Designing a Minibinder Against an AbiEi Family Antitoxin Domain Protein

The target is the type IV toxin-antitoxin system AbiEi family antitoxin domain-containing protein from Campylobacterales; the sequence used may be one domain of it.

Target sequence: MDTLDIKNAIKLNFFTVDMLKNILSKEYNQPIQKINYMVKNGDLISLKRGIYVFSEKYRTSPLNYISIANILHKPSYVSFEYALSYHGLIPERVYTITSATSKKSIEYSTSIGNFSYQKVPAKAYSLGINWKYSELDGGYFIATPEKALCDKIYTDKRAKNLKEPEVLEYLEEDLRIDYQDLLKLDSKLFWYIAMGYGSKVLLCVSSILKRIQNNSK

Starting binder, a 93-residue minibinder and the first template: SSMQDEVYDVLYEVTNELISNLDNYPKKAVKKITKMLRKLTKKVRKLGKNDEEVLKVAKENLREIIDFVKENLDPSDPTVKKMIELMEQIIDQ

This is the structural model for those sequences.
């Protein structure tokens, strides 16, 4: 069984050791040794123990970095700068795949990219997370624009003591979010998340978002 | 349309009235009112679509918040009056 046979059997862009063992056990008594050979031979890329992707020459579609981030460290969802960039709220191209977790903060440096995980409050973890699905990647999780902004502000040292008169300057100048994009945010969803986190800074931002949206009408 | 949504709308409006004017009030009062509002938001979330129980719990907690507001903030303040009026929309149901 060669690498192309395995690729045709899996159909996913990334996979776990258990998926590989299920396919390889039909032909090999020690499927782990075959997996190690495929990594050494450059047919597979090991992202961490038990998580693999095919090398670029075997891929038929781009990697879904959000889906990969969700699997590398559980539970997690993509958030912060990467999610803000993904939603078009900030102008920067973000190379690190940034995620929130209710567990330990951790980082993975891999040949396909850098993945970071920051701890957020467990009580409000599930609020403002979109579930998405593709046949190639299965289900995966990314913050809504509002949740990604909440997570960024909550962990940003520059925002720690932010007062109401400083909020717009912080959002527009420090985070570089266009004023028109602030008007499009769901300020009630932002408020709901802010209440869940119990953050005075987030509630101040919520009140400013409501005010500017009301004034623009 | 659900009772949960109606209570969230009131809590959203009341919270924003308070936060937009927080410098006008004692810090301890703002902290207590915010904590009471957060506690009610959490209770309503846990009750979900049980409209009868949501309304019962909301009335009980909003009466408590109104009492605290009347005792600790100036009732002639237009913002204080508006916060009380918003909460009474639920209580009067």
């Amino acid at each position: 069984m060669d690498t192309l046979d395995i690729k045709n059997a899996i159909k996913l862009n990334f996979f776990t050791v258990d998926m590989l063992k299920n396919i390889l056990s039909k032909e090999y008594n020690q499927p782990i040794q075959k997996i190690n050979y495929m990594v050494k031979n450059g047919d597979l890329i090991s992202l961490k123990r038990g998580i693999y992707v095919f090398s670029e020459k075997y891929r038929t579609s781009p990697l879904n970095y959000i889906s990969i981030a969700n699997i590398l460290h559980k539970p997690s969802y993509v958030s912060f700068e990467y999610a803000l960039s993904y939603h078009g709220l900030i102008p920067e191209r973000v190379y690190t795949i940034t995620s929130a977790t209710s567990k330990k903060s951790i980082e993975y440096s891999t040949s396909i990219g850098n993945f970071s995980y920051q701890k957020v409050p467990a009580k409000a973890y599930s609020l403002g997370i979109n579930w998405k699905y593709s046949e190639l990647d299965g289900g995966y999780f990314i913050a809504t624009p509002e949740k990604a902004l909440c997570d960024k502000i909550y962990t940003d040292k520059r925002a720690k003591n932010l007062k109401e008169p400083e909020v717009l300057e912080y959002l527009e100048e420090d985070l570089r979010i266009d004023y028109q994009d602030l008007l499009k945010l769901d300020s009630k969803l932002f408020w709901y998340i802010a209440m869940g986190y119990g953050s005075k800074v987030l509630l101040c931002v919520s009140s400013i978002l409501k005010r500017i949206q009301n004034n623009s009408k | 349309s659900s009772m949960q949504d109606e209570v969230y709308d009131v809590l959203y409006e009341v919270t924003n009235e308070l936060i937009s004017n927080l410098d006008n009030y004692p810090k301890k009062a703002v902290k207590k009112i915010t904590k009471m509002l957060r506690k009610l938001t959490k209770k309503v979330r846990k009750l979900g679509k049980n409209d009868e129980e949501v309304l019962k719990v909301a009335k009980e907690n909003l009466r408590e918040i109104i009492d605290f507001v009347k005792e600790n903030l100036d009732p002639s303040d237009p913002t204080v009056k508006k916060m009380i009026e918003l909460m009474e929309q639920i209580i009067d149901q």

The structures below are computed models, and every effect reported rests on how a structure prediction model scored the interface, not on a measurement.

The first variant carried three replacements in the binder: Y12F in helix 1, and L37Y and R38K in helix 2. Probably, this trio left the binder binding the target much less tightly, so the template stayed as it was. In the template, Tyr12 hydrogen-bonded to target Ser187 and packed against Ser187, Lys188, Trp191 and Lys210. Arg38 hydrogen-bonded to the backbone of target Met195 and lay against Met195 and Gly198, while Leu37 only grazed Met195. The model found no dependable placement for the variant, so its new contacts cannot be read, and the loss cannot be pinned on any one of the three.

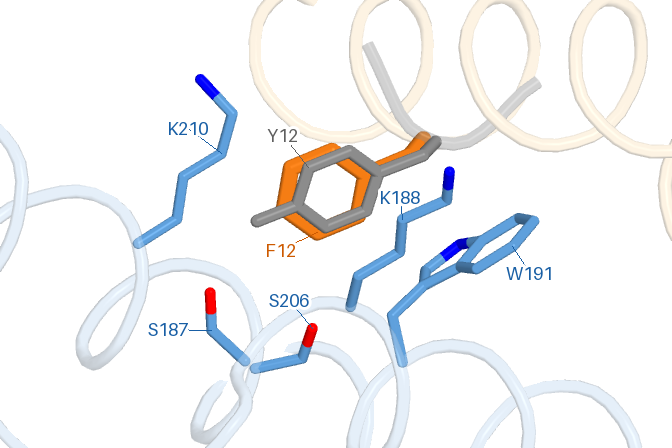
Binder replacement Y12F near target Ser187, Lys188, Trp191 and Lys210, with the old side chain gray, the new one orange, the target's residues blue, and the variant laid onto the earlier design's pose. Throughout, dashed lines are the polar contacts of just the one model drawn; the text follows the consensus of the predictions, so the two can differ.

The second variant paired Y12W in helix 1 with R38F in helix 2. Y12W and R38F together, when compared with the template, produced far looser predicted binding, and neither was kept. Tryptophan kept an aromatic ring at position 12 but gave up tyrosine's hydroxyl, while phenylalanine removed the positive charge and hydrogen-bonding ability of Arg38. The modelled complex was again too uncertain to show what either new side chain touched. The contacts therefore do not say which replacement did the harm.

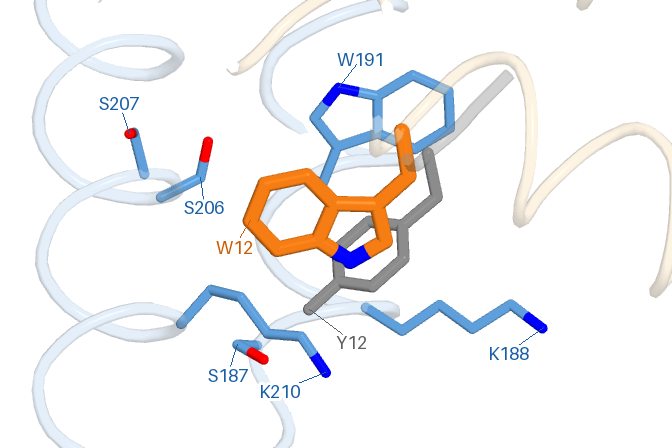
Close-up of binder replacement Y12W with target Ser187, Lys188, Trp191 and Lys210.

The third variant changed two positions in helix 1, Y8L and L11M. The pair was expected to raise affinity for the target, and it became the new template. Tyr8 had packed on target Tyr192 alone; Leu8 packed on both Trp191 and Tyr192. Residue 11 rested on Trp191 before and after, as leucine and then as methionine. A plausible reading is that the greasy Leu8 suited this aromatic patch on the target, but the two changes came together and the credit cannot be divided.

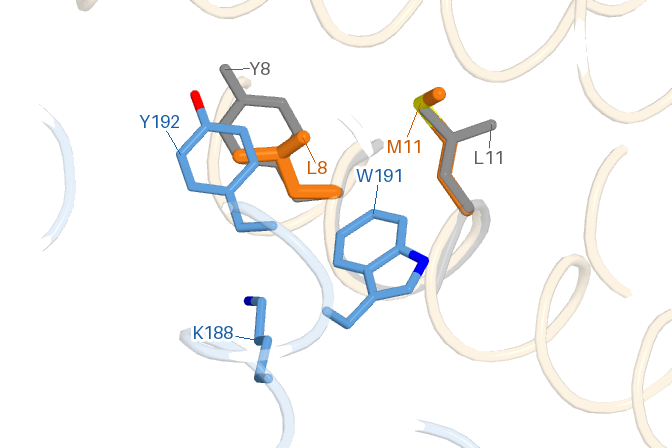
Close-up of binder replacements Y8L and L11M beside target Lys188, Trp191 and Tyr192.

The fourth variant, built on that new template, carried N16S and I19M, both in helix 1. For this variant, predicted affinity relative to the template stayed about level, and the template was retained. Ser16 packed on target Lys210 just as Asn16 had. Met19 kept the contacts with Leu203 and Cys204 but lost the one with Ser207, while the binder's unchanged Thr41 gained contact with Met195. The small gains and losses may simply have balanced.

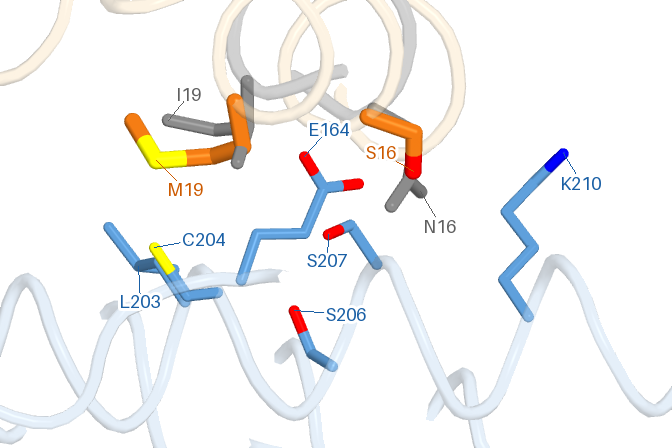
Close-up of binder replacements N16S and I19M with target Leu203, Cys204, Ser207 and Lys210.

The fifth variant combined Y12F and L22Q in helix 1 with R38M in helix 2. The predicted grip of this variant on the target loosened greatly, and the template did not change. Before the replacements, Tyr12 held Ser187 through a hydrogen bond, Arg38 held the backbone of Met195, and Leu22 had no steady contact with the target. Methionine is long and flexible like arginine, but it is uncharged and cannot make arginine's hydrogen bonds. The model gave no trustworthy arrangement here, so the cause remained open among the three.

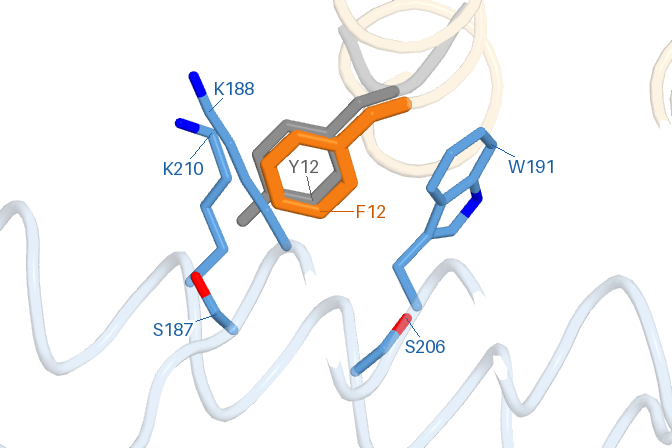
Close-up of binder replacement Y12F from this combination, with target Ser187, Lys188, Trp191 and Lys210.

The sixth variant joined Y12F and I19M in helix 1 to K42E in helix 2. Probably, these three replacements left the binder binding much less tightly, and the template stood. This time the new contacts could be read. Phe12 kept all of Tyr12's packing but lost the hydrogen bond to Ser187, and Met19 lost touch with Ser207. Lys42 had sat near target Lys123, like charge facing like; Glu42 formed a salt bridge with it. That looks favorable on paper, yet the prediction was poor, and the listed contacts do not explain why. A newly formed salt bridge is no guarantee of a better design.

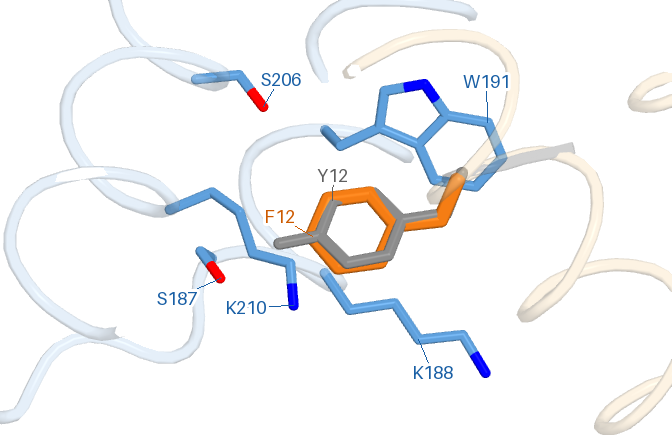
Close-up of binder replacement Y12F, made alongside I19M and K42E, with target Ser187, Lys188, Trp191 and Lys210.

The seventh variant carried Y12F, N16S and L22Q, all in helix 1. Together, when compared with the template, they produced tighter predicted binding, and all three were carried forward. Phe12 again gave up the hydrogen bond to Ser187 while still packing on Ser187, Lys188, Trp191 and Lys210. Ser16 stayed against Lys210, and Gln22 lightly touched Lys200 and Cys204. Elsewhere, the backbone of binder Asp5 gained a hydrogen bond to Lys188, and Asp9 now packed on Lys188. The hydroxyl of Tyr12 was evidently dispensable in this combination, though the gain belongs to the three replacements jointly.

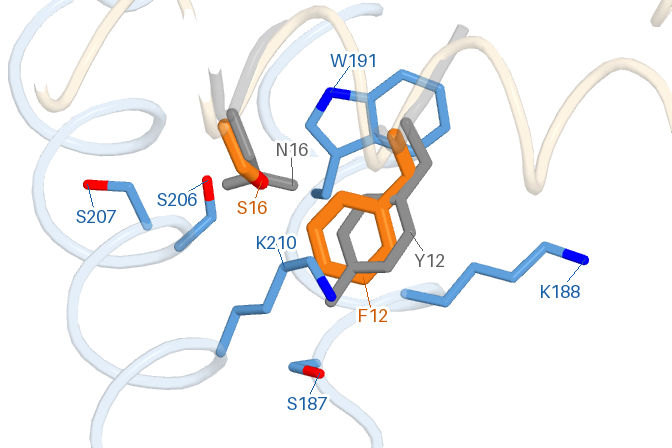
Close-up of binder replacements Y12F and N16S with target Ser187, Lys188, Trp191 and Lys210.

The eighth variant put F12L in helix 1 and L37T in helix 2. The pair was expected to lower affinity for the target by a large margin, so the template kept Phe12 and Leu37. Phe12 had been packing on Ser187, Lys188, Trp191 and Lys210, whereas Leu37 made only slight contact with Met195. Leucine is greasy but lacks the aromatic ring, which may have mattered beside Trp191. With no reliable modelled pose, that remains a suspicion.

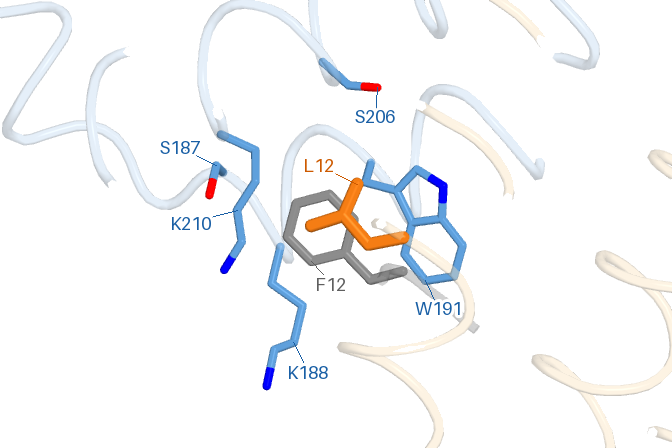
Close-up of binder replacement F12L with target Ser187, Lys188, Trp191 and Lys210.

The ninth variant carried E13L and S20V in helix 1 and R45T in helix 2. For this variant, predicted affinity relative to the template fell sharply, and none of the three was adopted. Glu13 had formed a salt bridge with Lys210; Leu13 merely brushed it. Ser20 had hydrogen-bonded to Arg211, and Val20 could not. Thr45 still packed on Tyr192, as Arg45 had, and added a hydrogen bond to it. The likeliest loss is the charge pairing at Lys210, since leucine carries no charge, but the three effects were not separated.

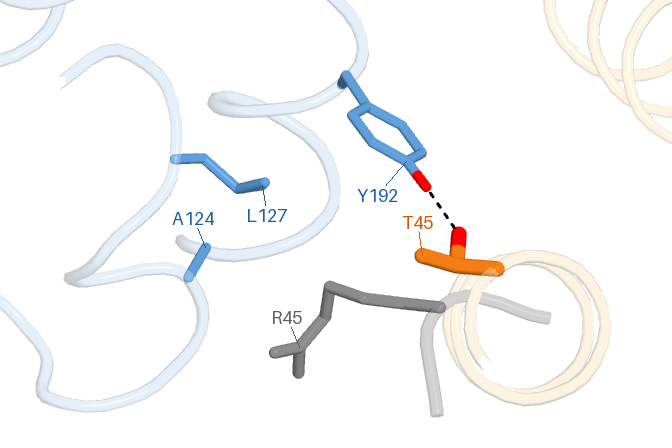
Close-up of binder replacement R45T with target Ala124, Leu127 and Tyr192.

The tenth variant paired Q4F in helix 1 with R38L in helix 2. Its predicted grip on the target loosened greatly, leaving the template in place. Residue 4 was at the margin throughout, scarcely reaching Tyr192 as glutamine or as phenylalanine. Leu38 still packed on Met195 and Gly198, but the hydrogen bond from Arg38 to the backbone of Met195 was gone. Losing that bond probably cost more than was gained by removing a positive charge from the neighborhood of Lys123.

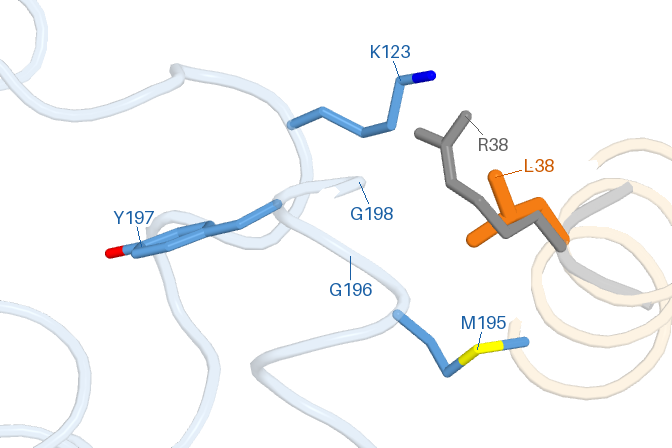
Close-up of binder replacement R38L with target Lys123, Met195, Gly196, Tyr197 and Gly198.

The eleventh variant changed two neighbors in helix 1, F12T and E13D. Probably, this pair left the binder binding the target far less tightly, and the template was unchanged. Phe12 supplied broad packing around Trp191, and Glu13 both packed on and paired charges with Lys210. Threonine is smaller and not aromatic; aspartate keeps the negative charge on a shorter side chain. No confident structure emerged, so the damage could have come from either change or both.

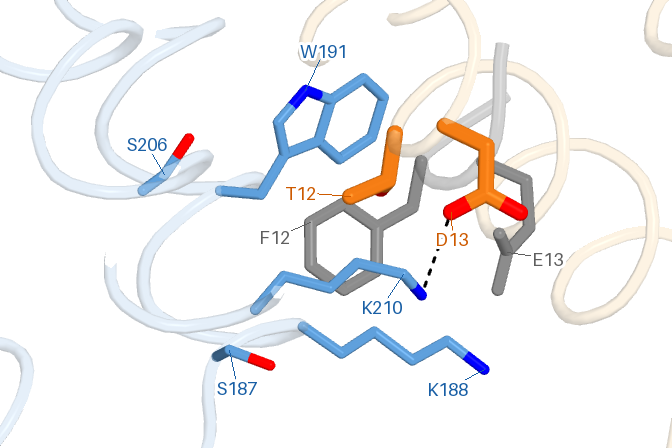
Close-up of binder replacements F12T and E13D with target Ser187, Lys188, Trp191 and Lys210.

The twelfth variant replaced three acidic residues of helix 1: D5F, D9M and E13W. Together, when compared with the template, they produced far looser predicted binding, and the acids were kept. Asp9 had formed a salt bridge with target Lys188, and Glu13 one with Lys210, while Asp5 touched Lys188 through a backbone hydrogen bond. The replacements removed three negative charges facing a lysine-bearing surface, which is a reasonable explanation for the drop, although the variant's own contacts could not be determined.

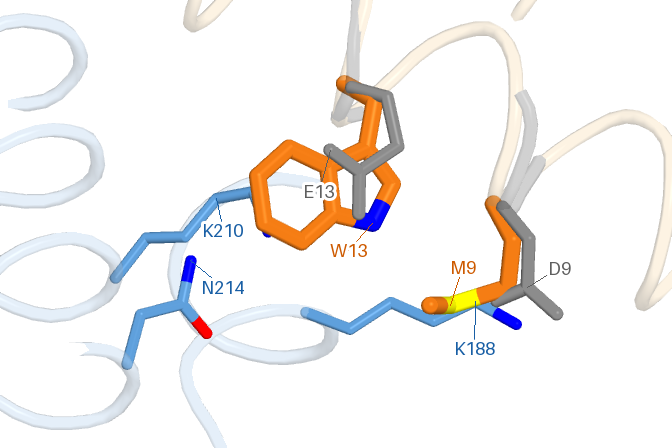
Close-up of binder replacements D9M and E13W with target Lys188, Lys210 and Asn214, the variant laid onto the earlier design's pose.

The thirteenth variant carried L8I, I19H and S20D, all in helix 1. The trio was expected to lower affinity for the target, a plain loss though not among the largest, and the template remained. Ile8 kept Tyr192 but lost Trp191. His19 barely met Ser207, where Ile19 had packed on Leu203, Cys204 and Ser207. Asp20 exchanged a hydrogen bond to Arg211 for a salt bridge with it. The reduced greasy contact at positions 8 and 19 probably outweighed that new charge pair.

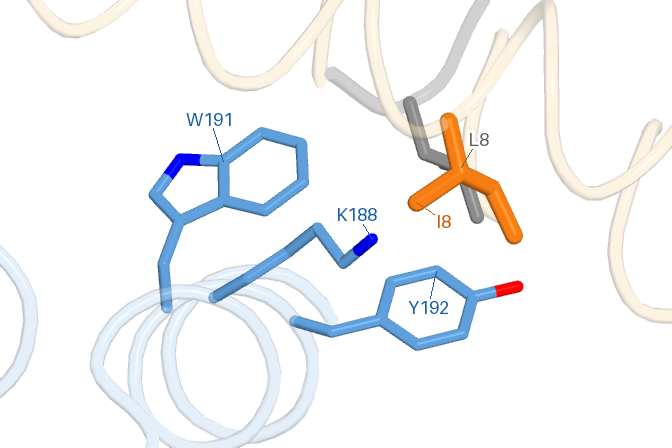
Close-up of binder replacement L8I with target Lys188, Trp191 and Tyr192.

The fourteenth variant combined D9V, F12L and Q22I in helix 1. For this variant, predicted affinity relative to the template fell steeply, and nothing was carried forward. Asp9 had paired with Lys188, Phe12 had packed around Trp191, and Gln22 had only light contact with Lys200 and Cys204. Valine cannot replace the charge of Asp9, a likely contributor to the loss. The model did not place this variant dependably, so the shares of the three changes are unknown.

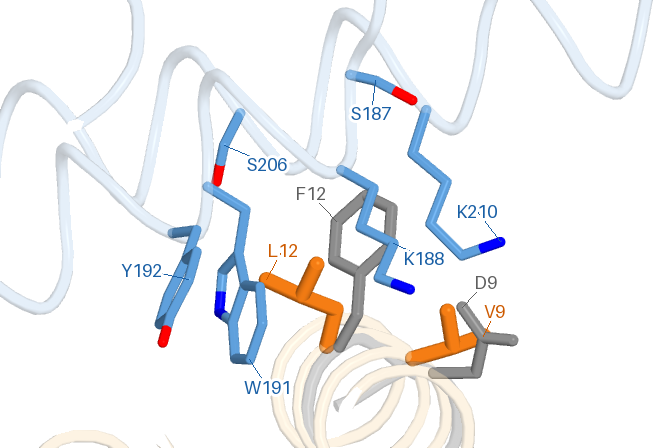
Close-up of binder replacements D9V and F12L with target Ser187, Lys188, Trp191, Tyr192 and Lys210, the variant laid onto the earlier design's pose.

The fifteenth variant carried D5E, L8F and F12W, again in helix 1. Its predicted grip on the target neither tightened nor loosened appreciably, and the template was kept. Phe8 packed on Trp191 and Tyr192 just as Leu8 had, and Trp12 reproduced every packing contact of Phe12. Glu5 now only skimmed Lys188, without the backbone hydrogen bond seen at Asp5. The preserved contacts suggest that this surface accepts a large aromatic side chain at either position.

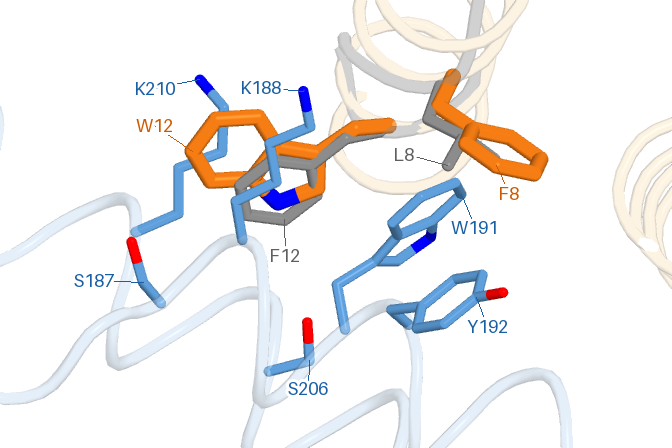
Close-up of binder replacements L8F and F12W with target Ser187, Lys188, Trp191, Tyr192 and Lys210.

The sixteenth variant placed Q4M and T15W in helix 1 and T41V in helix 2. Probably, these replacements left the binder binding the target much less tightly, so the template held. Trp15 packed on Trp191, Met195, Leu203, Ser206 and Ser207, far more than Thr15 had reached, but the hydrogen bond from Thr15 to Trp191 disappeared. Leu8 also lost Trp191, Asp9 lost its packing on Lys188, and Asp5 lost its backbone hydrogen bond. The bulk of tryptophan may have disturbed these neighboring contacts, showing that more contact at one position can accompany a worse whole.

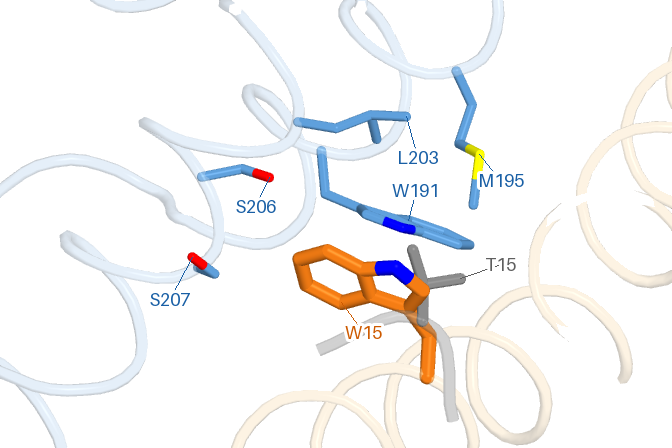
Close-up of binder replacement T15W with target Trp191, Met195, Leu203, Ser206 and Ser207.

The seventeenth variant paired D9L in helix 1 with R45A in helix 2. Together, when compared with the template, they produced far looser predicted binding, and both were set aside. Asp9 had held Lys188 through a salt bridge, and Arg45 had packed on Tyr192. Leucine has no charge to offer Lys188, and alanine is much smaller than arginine, so either change could plausibly have hurt. The new contacts could not be modelled with confidence.

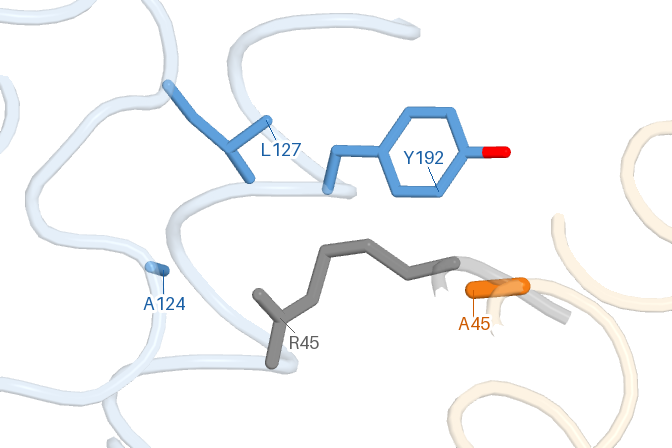
Close-up of binder replacement R45A with target Ala124, Leu127 and Tyr192.

The best design overall was therefore the seventh variant, which differs from the start by Y8L, L11M, Y12F, N16S and L22Q and is predicted to bind much more tightly than the start.

Final binder: SSMQDEVLDVMFEVTSELISNQDNYPKKAVKKITKMLRKLTKKVRKLGKNDEEVLKVAKENLREIIDFVKENLDPSDPTVKKMIELMEQIIDQ

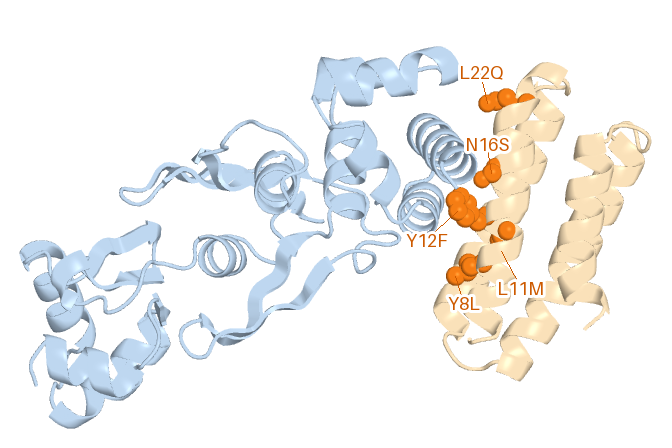
The whole final complex, with the target pale blue, the binder pale orange, and the side chains that differ from the start as orange spheres.

Taken together, the predictions favor a binder whose first helix sets greasy and aromatic side chains against target Trp191 and Tyr192, with acids beside them for the lysines. Position 8 did well as leucine and held level as phenylalanine; isoleucine lost Trp191 in a weaker combination. Position 12 favors an aromatic ring: phenylalanine was in the best design and tryptophan matched it in one combination, whereas leucine and threonine appeared only in poor ones. Position 11 was comfortable as methionine against Trp191.

Asp9 and Glu13 are best left as they are, facing Lys188 and Lys210. Every replacement tried at either position came in a much weaker combination, including the conservative E13D, though always with other changes. Position 16 tolerated serine, and position 19 favors a greasy side chain near Leu203 and Cys204. Thr15 is better kept small, as far as one mixed trial can show.

In the second helix, Arg38 deserves the most protection. Lysine, phenylalanine, methionine and leucine all accompanied large predicted losses there, and phenylalanine or tryptophan at position 12 cannot easily be blamed, since both did well in other company. Arg45 also seems worth keeping beside Tyr192, with the same caution about combined changes. What to avoid, then, is trading away the acids or Arg38 for greasy bulk, or trusting a single new contact, even a salt bridge such as that of K42E, to improve the whole interface.